# Side-chain choices for a minibinder against a bacterial cytotoxin

The site on this bacterial cytotoxin mixes nonpolar and aromatic side chains with charged ones, across helices and a strand. A binder has to cover the greasy surface without stripping water from charges it cannot pair.

Target sequence: MPKIEFSEHFLKLYDRLPAVIQDKVRKQIRLLAENPHHPSLQTKPIQGARGIYEARVDQNYRMTYERREDDTLLLRVVAQHDQAIKNP

Starting minibinder, 69 residues: SDQTVIEFVKAILKKYEGEGKKSGDADATLEKLYALGSFAEERYKNNLSLLITLNINIHTAIYKIAAFQ

Folding the sequences together gives this model.
Amino acid sequence: MPKIEFSEHFLKLYDRLPAVIQDKVRKQIRLLAENPHHPSLQTKPIQGARGIYEARVDQNYRMTYERREDDTLLLRVVAQHDQAIKNP
Amino acid sequence: SDQTVIEFVKAILKKYEGEGKKSGDADATLEKLYALGSFAEERYKNNLSLLITLNINIHTAIYKIAAFQ
Repeated sequence: MPKIEFSEHFLKLYDRLPAVIQDKVRKQIRLLAENPHHPSLQTKPIQGARGIYEARVDQNYRMTYERREDDTLLLRVVAQHDQAIKNP
Repeated sequence: SDQTVIEFVKAILKKYEGEGKKSGDADATLEKLYALGSFAEERYKNNLSLLITLNINIHTAIYKIAAFQ
């Protein structure tokens, strides 16, 4: 299991999310740690941001992360789709 | 107990609800949160759902306290 870390920017954005979205974020982080290929995650690289990936939270929200060589999963951004992709 | 740990972190988040709050016991609270984070990583390493919930809530609390003191 990877070590899970959160950037300060991720924590700021997460704290401002509606509670129901926060619940979904926690569920999706668990899935990401267990199996990054889980179908509900729809993980894919972000074009123009080397080493940064997106994962689906729900229809409207995405989260971005990087996977470091030390097996650390660093959560970077959680926001509505366009915001998350524009500033990953 | 597991529930006691969850309720402790929730109480801290409620106390520091909203940006810009200050508290005279912030340093002591931060010390407890860092210690709890270390404890949770070891105690709950085999319960990923609980570990993620505690870890994100603990670090959110740390962010809120540290960023606005």

Every structure and outcome here is computed, and none is measured. The starting binder meets the target mainly through its third helix. Each mutant is compared with the template, the best design up to that point.

## 1. G37->K

Binder G37, in helix 2, has no lasting contact with the target. The G37->K mutant is predicted to bind better. The lysine forms a salt bridge with target E5, which apparently outweighs the nearby positive charge of target K3 and the contacts lost by binder E19 and N55. This mutant becomes the template.

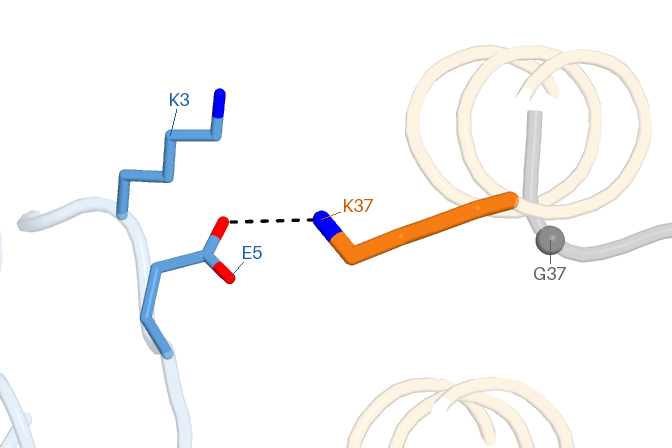
G37->K near target K3 and E5, with the old side chain gray, the new one orange and target residues blue. Each close-up shows one of several predicted models, with close polar atoms joined by dashes; only those that persist from model to model count as bonds in the text.

## 2. E41->L

Binder E41, also in helix 2, lies near the like charge of target E5. With leucine, predicted affinity sinks below the template's. L41 finds no steady partner. Removing a repulsion ought to help, so the contacts leave this loss unexplained.

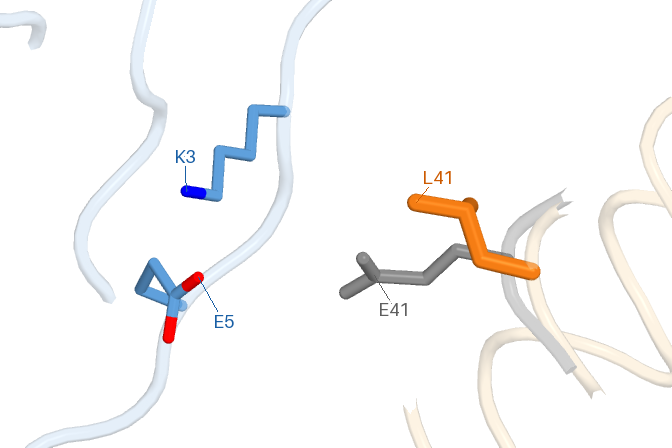
E41->L beside target K3 and E5.

## 3. I56->V

Binder I56, in helix 3, rests against target F6, Y14 and R26. With I56->V in place, modelled binding falls sharply. Valine keeps the aromatic partners but loses R26, and binder S49 loses its hydrogen bond to target R30. The shorter side chain probably leaves this space underfilled.

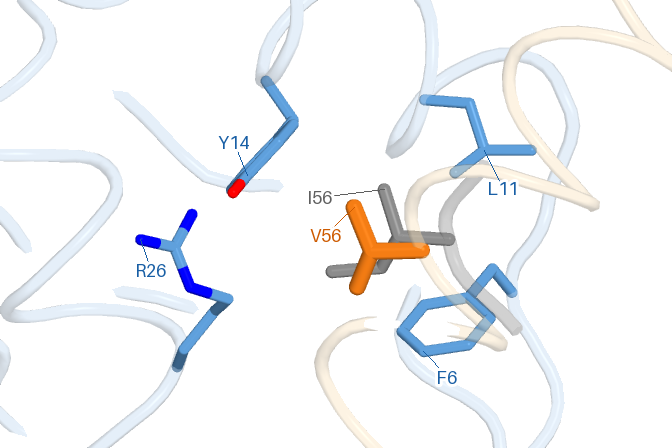
I56->V among target F6, L11, Y14 and R26.

## 4. I56->Y

Tyrosine replaces the same isoleucine against target F6, Y14 and R26. This mutant is predicted to bind far worse. No reliable bound arrangement emerges, so crowding by the large, polar-tipped ring is only an inference.

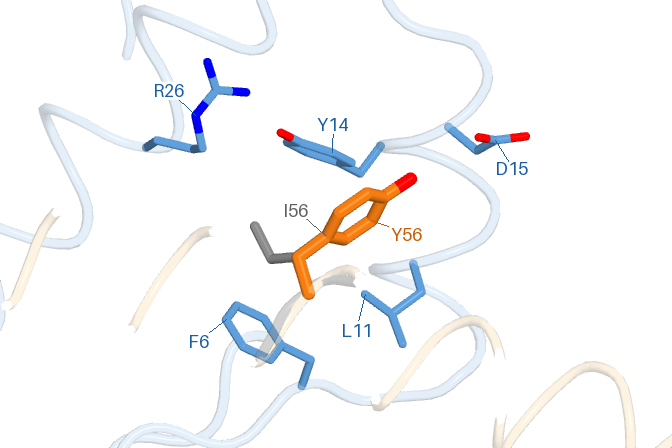
I56->Y laid onto the template's pose, with target F6, L11, Y14, D15 and R26.

## 5. K37->M

Binder K37 pairs with target E5, close to target K3. The methionine mutant's computed affinity drops below the template's. M37 makes no steady contact, and a salt bridge gained between binder K64 and target D15 does not compensate. Methionine has similar reach, suggesting that lysine's charge is what matters.

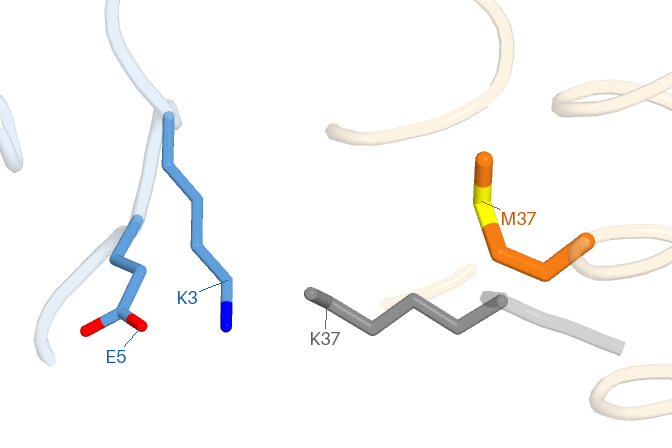
K37->M beside target K3 and E5.

## 6. I52->L

Binder I52, in helix 3, nestles among target I4, R26, I29 and R30. With leucine there, predicted binding falls steeply, and the binder cannot be placed with confidence. The two side chains are isomers, so this spot seems to select for branching pattern as well as hydrophobicity.

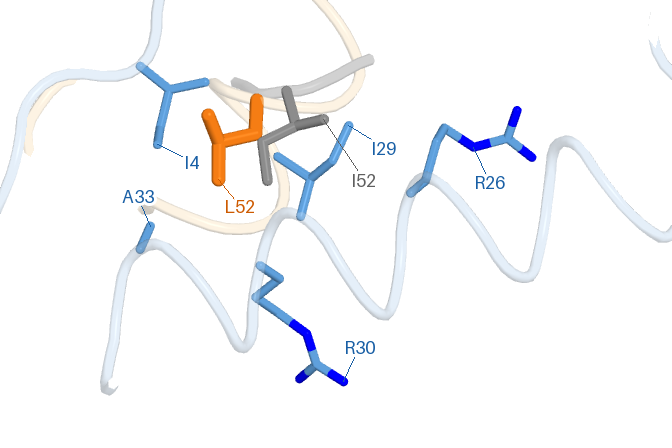
I52->L among target I4, R26, I29, R30 and A33.

## 7. Y63->H

Binder Y63, late in helix 3, lies against target E8 and K12. The Y63->H mutant is expected to bind worse. Histidine keeps E8 and trades K12 for target L11. Its smaller, more polar ring may cover this surface less well.

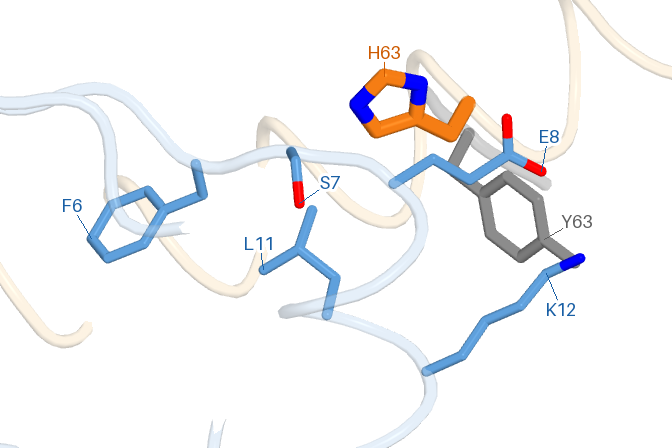
Y63->H with target F6, S7, E8, L11 and K12.

## 8. I52->R

Arginine replaces the isoleucine that touches target I4, R26, I29 and R30. Predicted affinity sinks far below the template's, with no dependable pose. A long, positive side chain probably suits neither the nonpolar residues nor the target arginines flanking them.

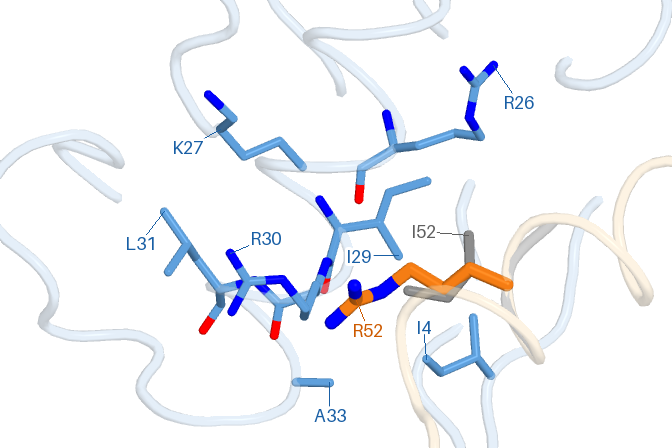
I52->R laid onto the template's pose, with target residues including I4, R26, I29 and R30.

## 9. T60->W

Binder T60, in helix 3, only grazes target L11. With T60->W in place, computed binding falls. Tryptophan reaches target L11, K12 and D15, but covering those charged groups without pairing them may cost more than the added packing returns.

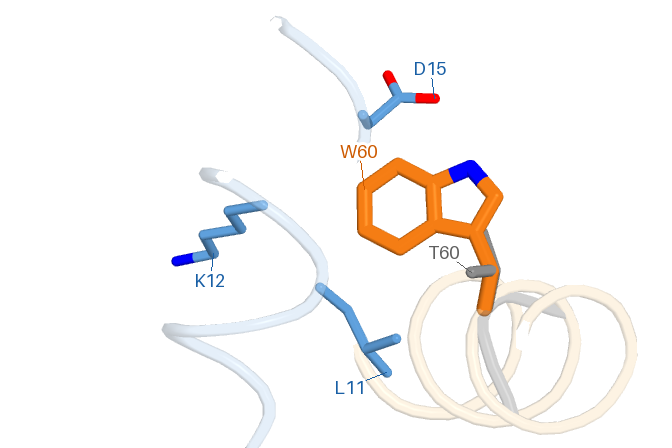
T60->W against target L11, K12 and D15.

## 10. S49->D

Binder S49, early in helix 3, hydrogen-bonds to target R30. The S49->D mutant is predicted to bind about as well. Aspartate makes a salt bridge to the same arginine, a gain perhaps offset by the cost of shedding water. The template keeps serine.

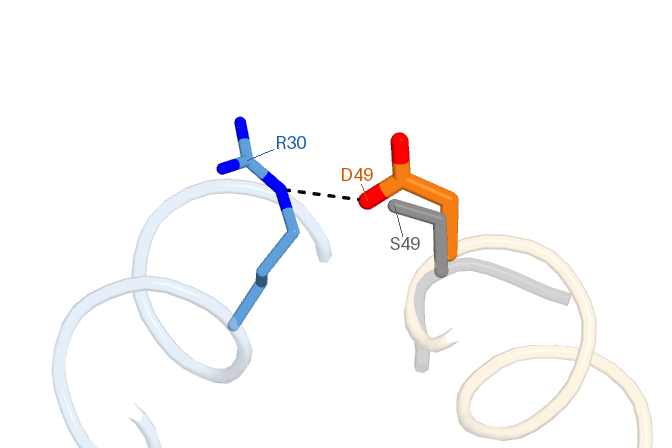
S49->D beside target R30.

## 11. I52->W

Tryptophan takes the place of binder I52 amid target I4, R26, I29 and R30. Modelled affinity drops far below the template's, and no trustworthy pose results. The indole is probably too bulky for a space that appears closely matched to isoleucine.

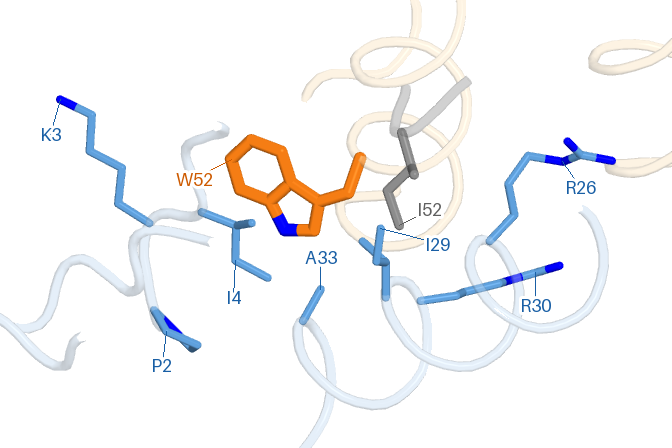
I52->W with target residues including I4, R26, I29 and R30.

## 12. L48->K

Binder L48, near the start of helix 3, leans on target M1, R30 and E34. With lysine there, predicted binding falls sharply. K48 retains only M1, while binder K37 loses its bridge to target E5 and binder I52 loses target I4. A charge in place of nonpolar packing seems to loosen the wider interface.

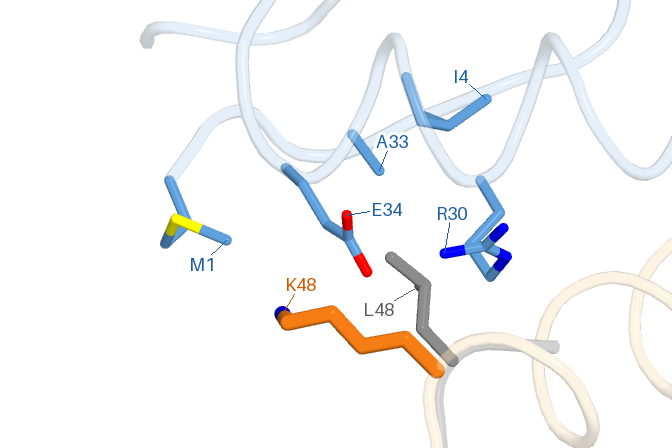
L48->K among target M1, I4, R30, A33 and E34.

## 13. H59->T

Binder H59, in helix 3, contacts target L11. The H59->T mutant is predicted to bind far better. Threonine still touches L11, and binder I56 now does too. Binder N55 regains a hydrogen bond to the backbone of target I4 and contact with target F6. The smaller side chain may let the helix seat more closely. T59 joins K37 in the template.

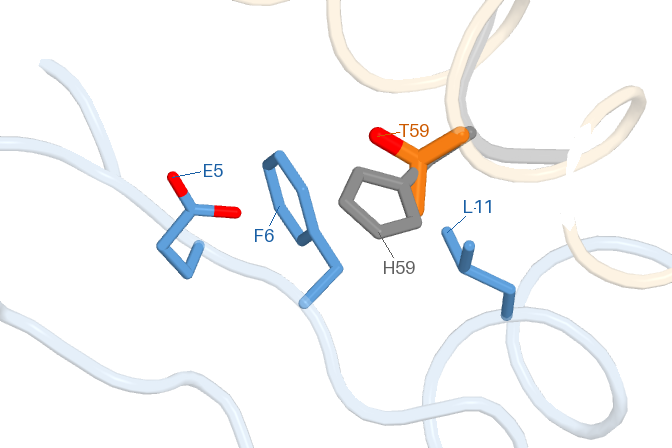
H59->T near target E5, F6 and L11.

## 14. Y63->E

In this template, binder Y63 hydrogen-bonds to the backbone of target F6 and lies across target S7, E8 and L11. The glutamate mutant's expected affinity sinks below the template's. The binder adopts a different pose, with E63 bridging to target R30. Losing the ring and adding an acid near target E8 may disfavor the earlier placement.

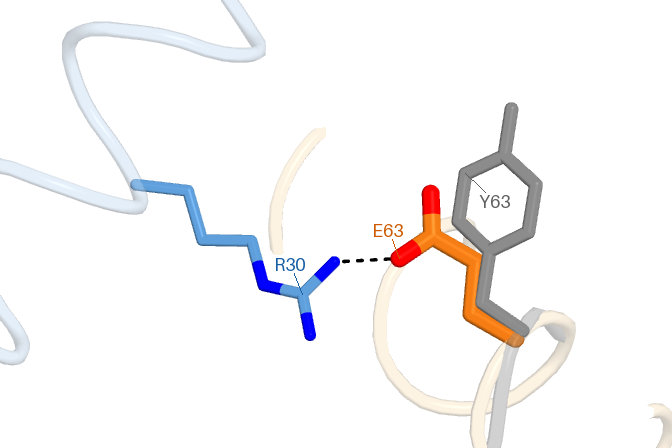
Y63->E with target R30, the old binder laid onto the new pose.

## 15. K37->Y

Binder K37 still bridges to target E5 near target K3. With K37->Y in place, modelled binding falls. Tyrosine rests on K3 and hydrogen-bonds to the backbone of target I4, while binder N55 loses its hold on target I4 and F6. The new contacts apparently cannot repay those losses and the missing charge pair.

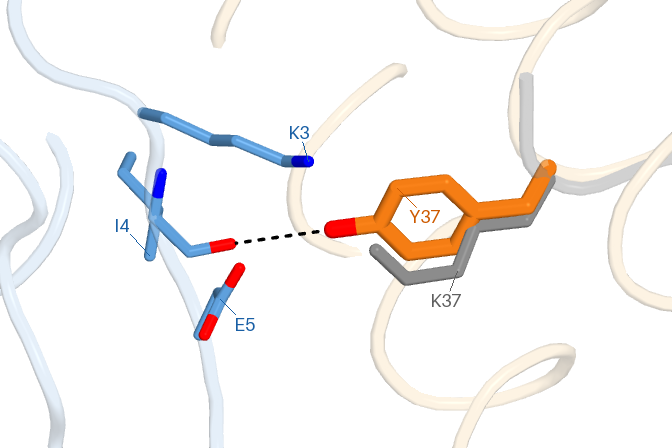
K37->Y along target K3, I4 and E5.

## 16. Y63->W

Tryptophan replaces the tyrosine that bonds to the target's F6 backbone and covers its S7, E8 and L11. This mutant is predicted to bind far worse. W63 touches only E8, and binder I56 loses target L11. The larger ring, lacking the hydroxyl, probably cannot settle where tyrosine does.

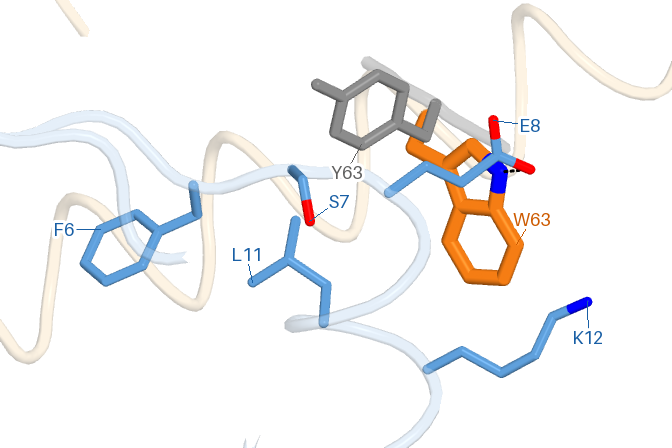
Y63->W with target F6, S7, E8, L11 and K12.

## 17. N55->L

Binder N55, in helix 3, hydrogen-bonds to the backbone of target I4 and touches target F6. The leucine mutant's predicted affinity rises above the template's. L55 only brushes those residues, so contacts do not explain the gain, though leucine may be cheaper to remove from water than an amide. The replacement is kept.

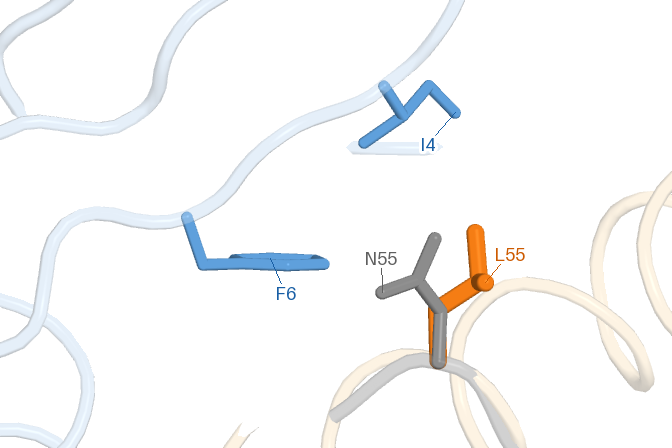
N55->L beside target I4 and F6.

## What this target wants from a binder

The best design overall carries G37->K + N55->L + H59->T. It is predicted to bind far better than the start, with a confidently modelled interface.

Final sequence: SDQTVIEFVKAILKKYEGEGKKSGDADATLEKLYALKSFAEERYKNNLSLLITLLINITTAIYKIAAFQ

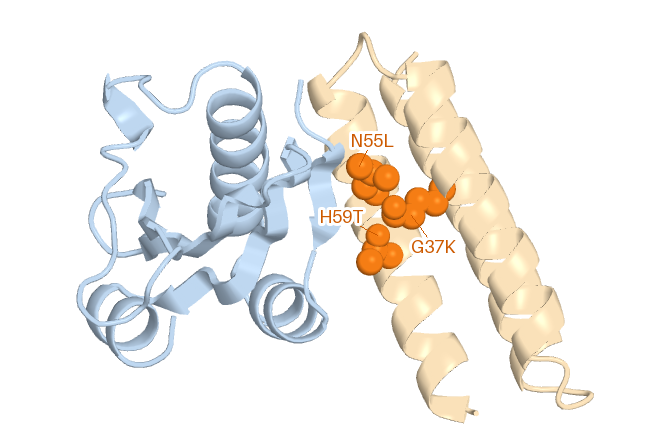
The final complex, with the target pale blue, the binder pale orange and the side chains at 37, 55 and 59 as orange spheres.

The predictions favor a closely fitted nonpolar ridge on binder helix 3: L48 against target M1, R30 and E34; I52 among target I4, R26, I29 and R30; and I56 against target F6, L11, Y14 and R26. Isoleucine outranks every alternative tried at 52 and 56, even close relatives. Binder position 63 does best with tyrosine, which combines packing with a hydrogen bond to the target backbone.

Around these anchors, the predictions prefer a small threonine at binder position 59, a nonpolar leucine at 55 and a lysine at 37 to pair with target E5. Serine or aspartate serves at 49, and glutamate outranks leucine at 41 for unclear reasons. They argue against positive charge at 48 or 52, an acid at 63, and added aromatic bulk at 52, 56, 60 or 63.